Target, the copper chaperone PCu(A)C from Vitreimonas (possibly a single domain of it): MFPQKIRVVAASIMLAALALAPESAAQQRVGAITIEDPWVATTNPGAEVAGGYVTLRNAGPQPDRLISADSTRAARVELHEMNMDNGVMRMRQVEGIDVPAGGVATLRPGGLHIMFFDIDAQFQEGQRIPVVLHFERAGDVRVDFVARPRLAPGAHNHEH

Starting design, a minibinder of 88 residues: MIEIIVRQEGNKVIVEVDEDGNEYEMEFNLSELLSEKWVEAEVKKLNDGDRKYVKAKAYLEDGYYLHLKLYNKNGKHRSAPIPFEELD

The site centers on the target strand running from V88 to Q93, which pairs with the binder's first strand through backbone hydrogen bonds. Nearby, the target presents the hydrophobic side chains of V49, M82, M115 and F117, along with polar residues including N44, E48, R76, E78 and R150. All structures and binding effects described here are computed, and none has been measured. Every mutation is in the binder, and each mutant is compared with the parent, meaning the best design up to that point.

## E61→Q

E61, in the binder's fifth strand, hydrogen-bonds to target N44 and forms a salt bridge with target R150. Replacing it with glutamine is predicted to be damaging, and the mutant has no reliable docked pose. Glutamine keeps the size and can still form hydrogen bonds, so the missing negative charge is the likely cause. The starting design remains the parent.

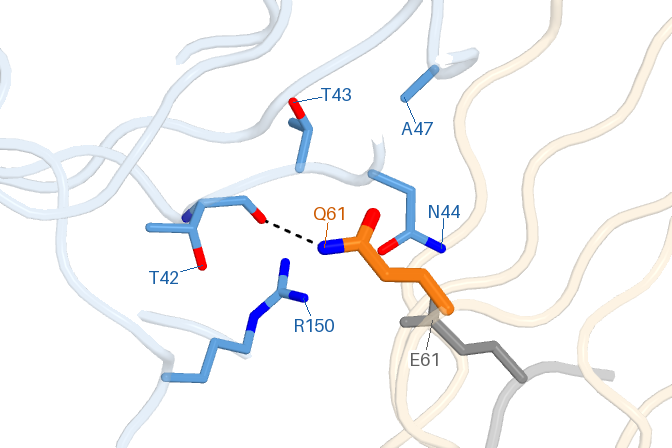
E61→Q near target N44 and R150, with the old side chain in gray, the new one in orange and target residues in blue. In every panel, a dashed line is a polar contact in that particular model; the text follows the consensus of the predictions, so the two can differ.

## S79→Y

In the seventh strand, S79 hydrogen-bonds to target E48. The tyrosine mutant scores level with the parent and is not kept. Its ring lies against target E48 and V49, and this packing may roughly make up for the lost hydrogen bond.

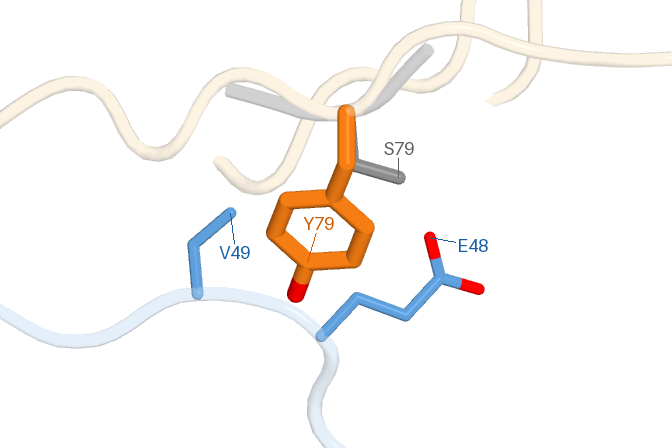
S79→Y beside target E48 and V49.

## E3→S

E3 projects from the first strand, pairing its charge with target R90 and resting against target R92. With serine here, predicted affinity falls and the mutation is discarded. The binder can no longer be placed with confidence, probably because a short, neutral side chain offers little to the two arginines.

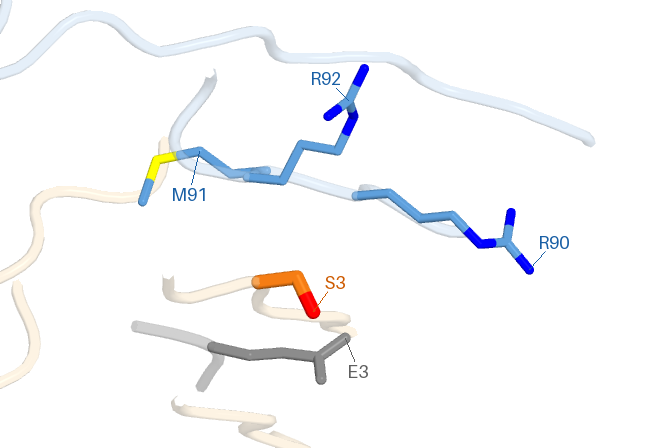
E3→S with target R90, M91 and R92.

## I4→R

I4 sits in the middle of the strand pairing, where it contacts target M91 through both a backbone hydrogen bond and its side chain. The arginine mutant scores far below the parent and is dropped. No dependable pose emerges. A long, charged side chain is presumably a poor substitute for a compact, branched one against methionine.

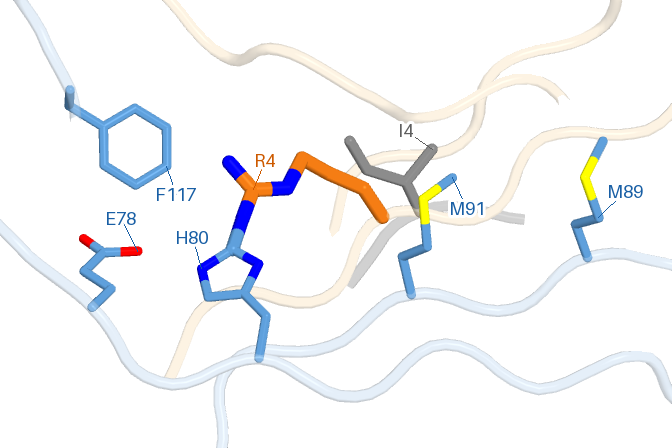
I4→R among target E78, H80, M89, M91 and F117.

## F84→W

F84 lies in the binder's C-terminal loop and has no consistent contact with the target. Tryptophan is predicted to be tolerated, but brings no gain and is not adopted. The binder shifts its pose and the new ring only grazes target M84, so the extra bulk seems to find little to do.

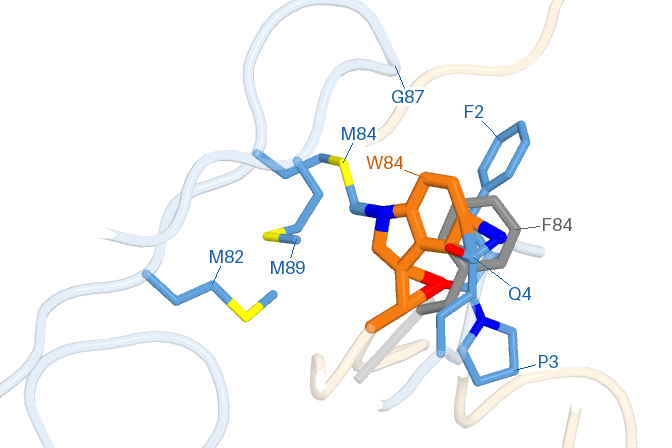
F84→W near target M82, M84, G87 and M89.

## E3→D

This mutation shortens the glutamate that meets target R90 and R92 by one methylene while keeping its charge. The mutant underperforms in silico and is set aside, its binding mode uncertain. Taken with the serine result, this suggests that charge alone is insufficient. The position may need glutamate's reach, or its greater readiness to sit in a β-strand.

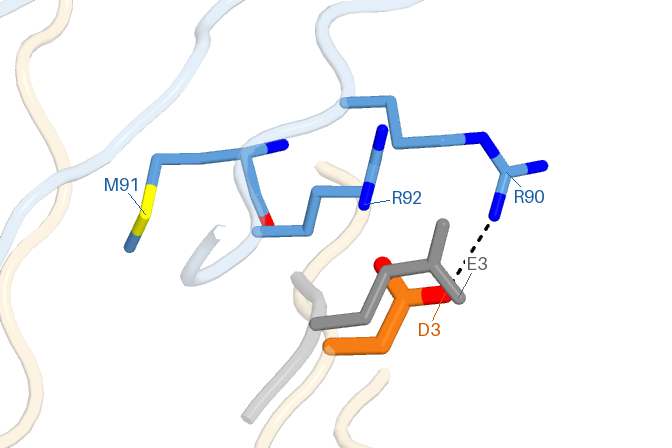
E3→D with target R90, M91 and R92.

## I4→K

Lysine replaces the isoleucine that lies against target M91. Predicted affinity falls steeply, and the parent stands. As with arginine, the complex cannot be modelled reliably, and the likely explanation is again that a flexible, charged chain cannot reproduce isoleucine's close hydrophobic fit.

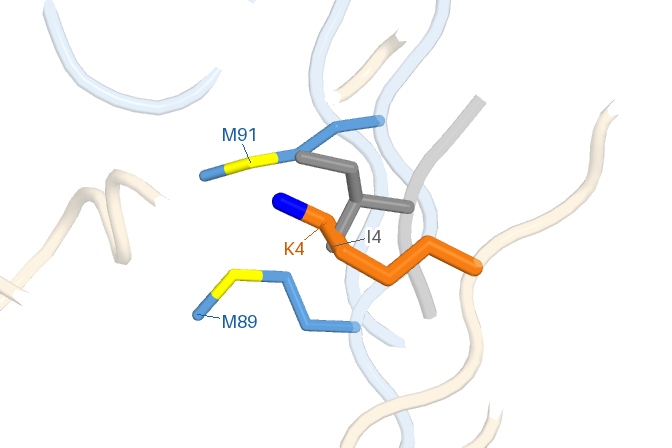
I4→K beside target M89 and M91.

## E3→D + R7→D + A80→V + D88→E

In the parent, E3 engages target R90 and R92, while R7, further along the first strand, brushes target G87 and V88. A80 in the seventh strand makes at most a faint contact with target M91, and the terminal D88 has no regular partner. The combination is predicted to be severely damaging and is rejected. It yields no trustworthy pose. E3→D is unfavorable by itself and probably contributes, but the effects of the other three cannot be separated.

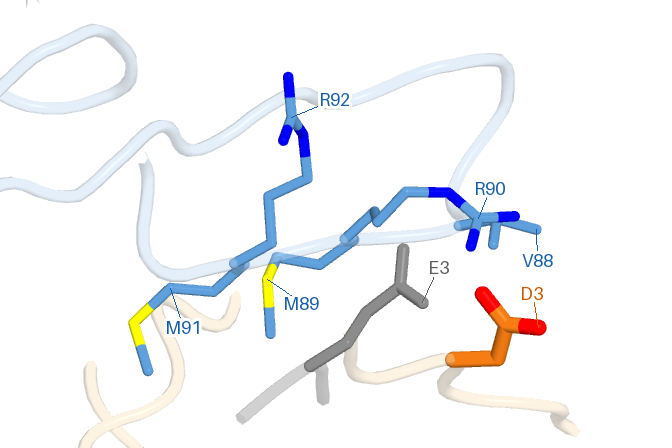
E3→D near target V88 to R92, with the mutant superimposed on the parent's pose.

## I5→E

I5, in the first strand, rests against target R90. The glutamate mutant scores below the parent and is not retained. Although an acid might be expected to pair with that arginine, no convincing complex is found. A β-branched, nonpolar residue probably serves better, both by supporting the strand and by covering the aliphatic part of R90.

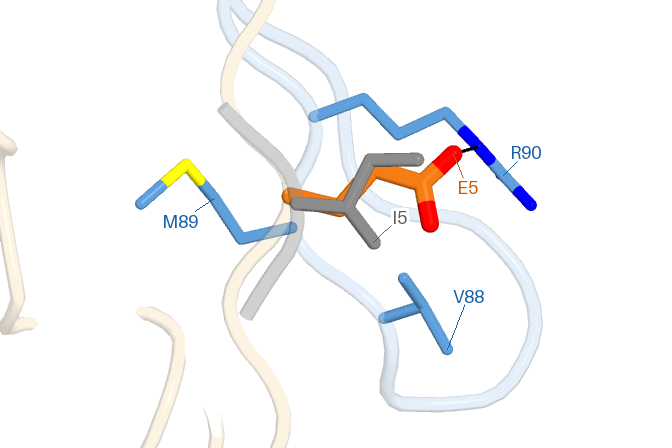
I5→E with target V88, M89 and R90.

## I2→P

I2 holds one end of the strand pairing through a backbone hydrogen bond with target Q93. Proline causes a large drop in predicted affinity and is discarded, with the binder's placement left unresolved. Proline has no amide hydrogen and restricts the backbone, so it probably disrupts the pairing.

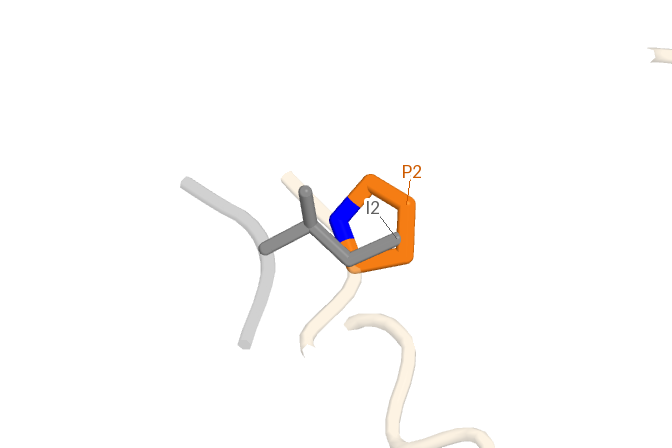
I2→P, with no target residue close enough to be drawn.

## Y64→E

Y64, in the sixth strand, lies against target A152 and P153. The glutamate mutant outperforms the starting design in silico and becomes the parent. E64 only skims those two residues, and binder I82 loses its contact with target M89, so the contacts do not explain the gain. A longer-range attraction to target R150 is conceivable, though no salt bridge appears.

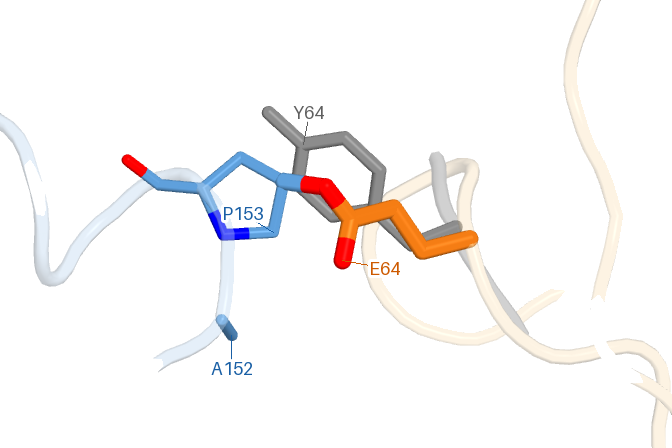
Y64→E beside target A152 and P153.

## A80→F

The small A80 side chain makes no lasting contact with the target in this parent. With phenylalanine, predicted affinity rises, and the mutation is carried forward. The ring reaches target M91 and F117, apparently covering a hydrophobic patch that alanine is too short to use. Along the first strand, R7 gains packing against target V88, while V6 loses it against target M89.

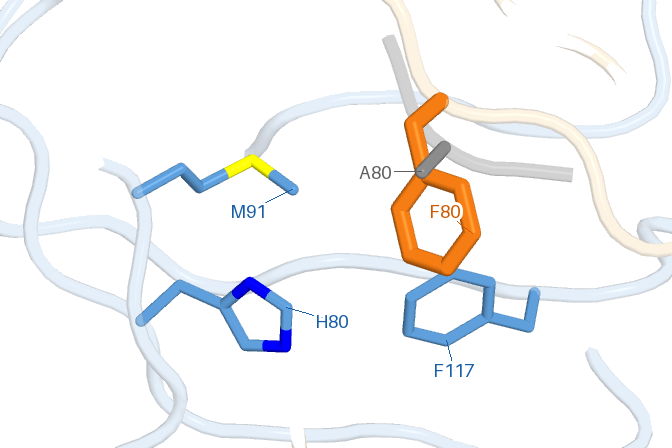
A80→F with target H80, M91 and F117.

## K69→R

K69, in the sixth strand, has no persistent partner on the target. Arginine leaves predicted affinity essentially unchanged, so lysine stays. R69 forms a salt bridge with target E48, but binder I4 no longer packs against target M91. The two changes may cancel, or the ion pair may be worth little once the cost of displacing water is paid.

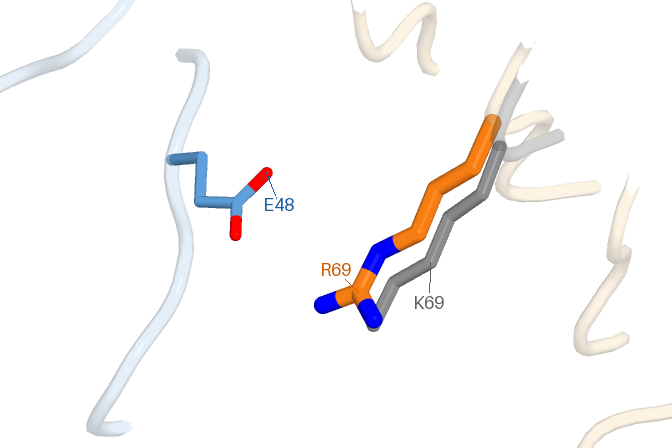
K69→R beside target E48.

## I4→F

An aromatic ring now takes the place of the isoleucine facing target M91. The mutant underperforms in silico by a wide margin and is dropped. F4 keeps both the backbone hydrogen bond and the packing with M91, but a salt bridge between binder R78 and target E78 disappears. The ring may crowd its surroundings, which now include binder F80. Together, the three substitutions at position 4 suggest that size and shape matter as well as hydrophobicity.

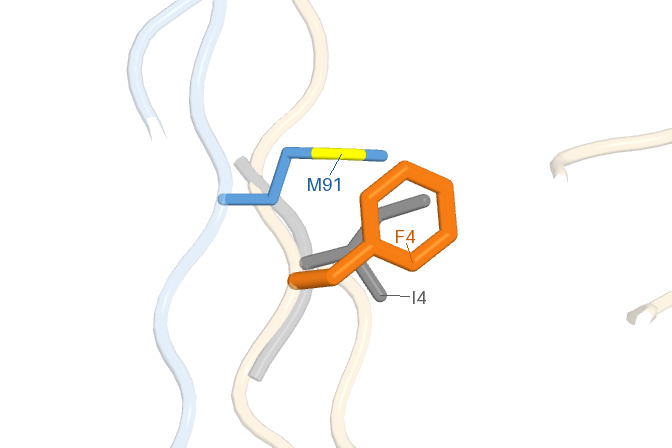
I4→F beside target M91.

## I5→V + H67→Y + I82→M + L87→Q

In the parent, I5 rests on target R90, and I82 in the seventh strand lies against target M89. H67 in the sixth strand has no regular contact, and L87 in the terminal loop just reaches target G87. The combination is predicted to be advantageous, and all four mutations enter the parent.

V5 remains β-branched and keeps the contact with target R90, while Y67 lightly touches target R150. M82 spans target M89 and M91, and Q87 settles against target G87. Binder V6 also regains target M89, and binder F80 adds a contact with target H80. Fuller packing around the methionines is a plausible reason for the gain, but no single mutation can be credited.

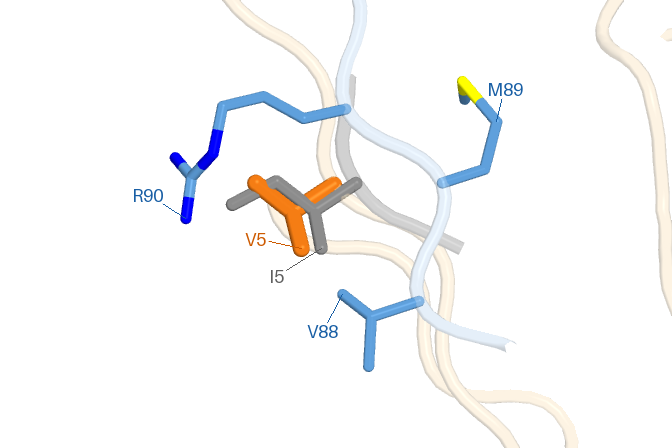
I5→V with target V88, M89 and R90.

## N72→D

N72 belongs to the sixth strand and does not engage the target. The aspartate mutant scores about the same as the parent and is not taken up. D72 likewise finds no partner, which probably explains the neutral result. Binder F80 loses its contact with target H80 at no evident cost.

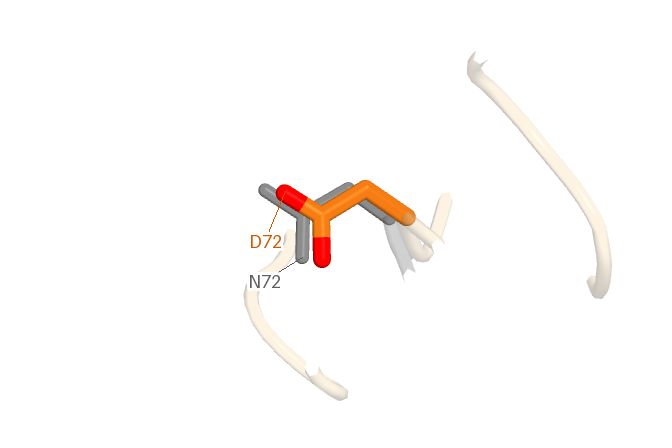
N72→D, with no target residue near enough to be shown.

## P81→K

P81, in the seventh strand, packs against target V49 and M115. The lysine mutant scores above the parent and replaces it. K81 itself makes only glancing contacts with target V49, M91 and M115. Elsewhere, binder Y65 gains a hydrogen bond to target R150 and binder S79 packs against target E48, while binder F80 loses target H80 and binder M82 loses target M91. The benefit may be indirect, since removing proline restores a backbone amide hydrogen and could let the strand settle differently.

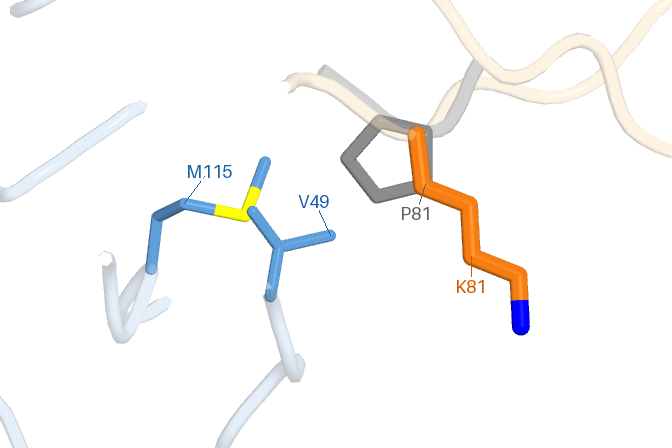
P81→K beside target V49 and M115.

## F84→H

In the current parent, the loop residue F84 lightly contacts target M84. Histidine is predicted to be damaging and is not kept. H84 has no consistent target contact, and the distant binder I2 loses a backbone hydrogen bond to target Q93. Since tryptophan was tolerated in an earlier parent, a large hydrophobic ring may help to position this loop, though the contacts do not establish it.

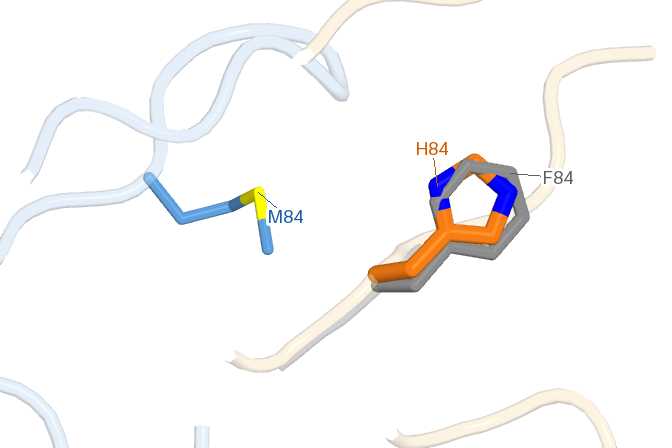
F84→H beside target M84.

## What the target wants from a binder

The best design overall carries I5→V + Y64→E + H67→Y + A80→F + P81→K + I82→M + L87→Q. It scores far above the starting design, and its interface is predicted with confidence.

Final sequence: MIEIVVRQEGNKVIVEVDEDGNEYEMEFNLSELLSEKWVEAEVKKLNDGDRKYVKAKAYLEDGEYLYLKLYNKNGKHRSFKMPFEEQD

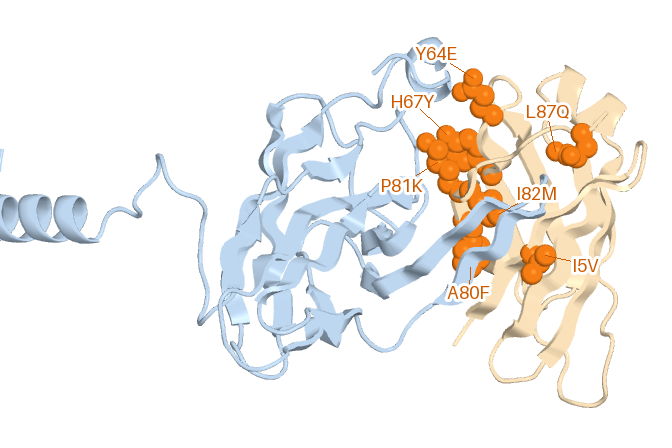
The whole final complex, with the target in pale blue, the binder in pale orange and the side chains that differ from the start as orange spheres.

The predictions favor, above all, a regular edge strand in which binder positions 2, 4 and 6 form backbone hydrogen bonds with target Q93, M91 and M89. Along it they favor glutamate at position 3, isoleucine at 4 and a β-branched hydrophobic residue at 5, facing target R90. Proline at 2, shorter side chains at 3, charged or aromatic residues at 4 and an acid at 5 are all best avoided.

Beside this strand, the modelled interface benefits from nonpolar cover of the target's methionines. Phenylalanine at binder position 80 against target M91 and F117 is the clearest case, while binder M82 and P83 lie against target M89. Lysine is preferred to proline at 81, and a large hydrophobic ring to histidine at 84.

Around the polar rim, the predictions favor keeping binder E61 by target N44, and glutamate over tyrosine at 64. Binder Y65 hydrogen-bonds to target R150, binder H77 and S79 to target E48, and binder R78 pairs with target E78. Salt bridges alone are an uncertain guide, however. Those made at the start by binder E3 and E61 are absent from the final model, and adding one at position 69 brings no predicted gain.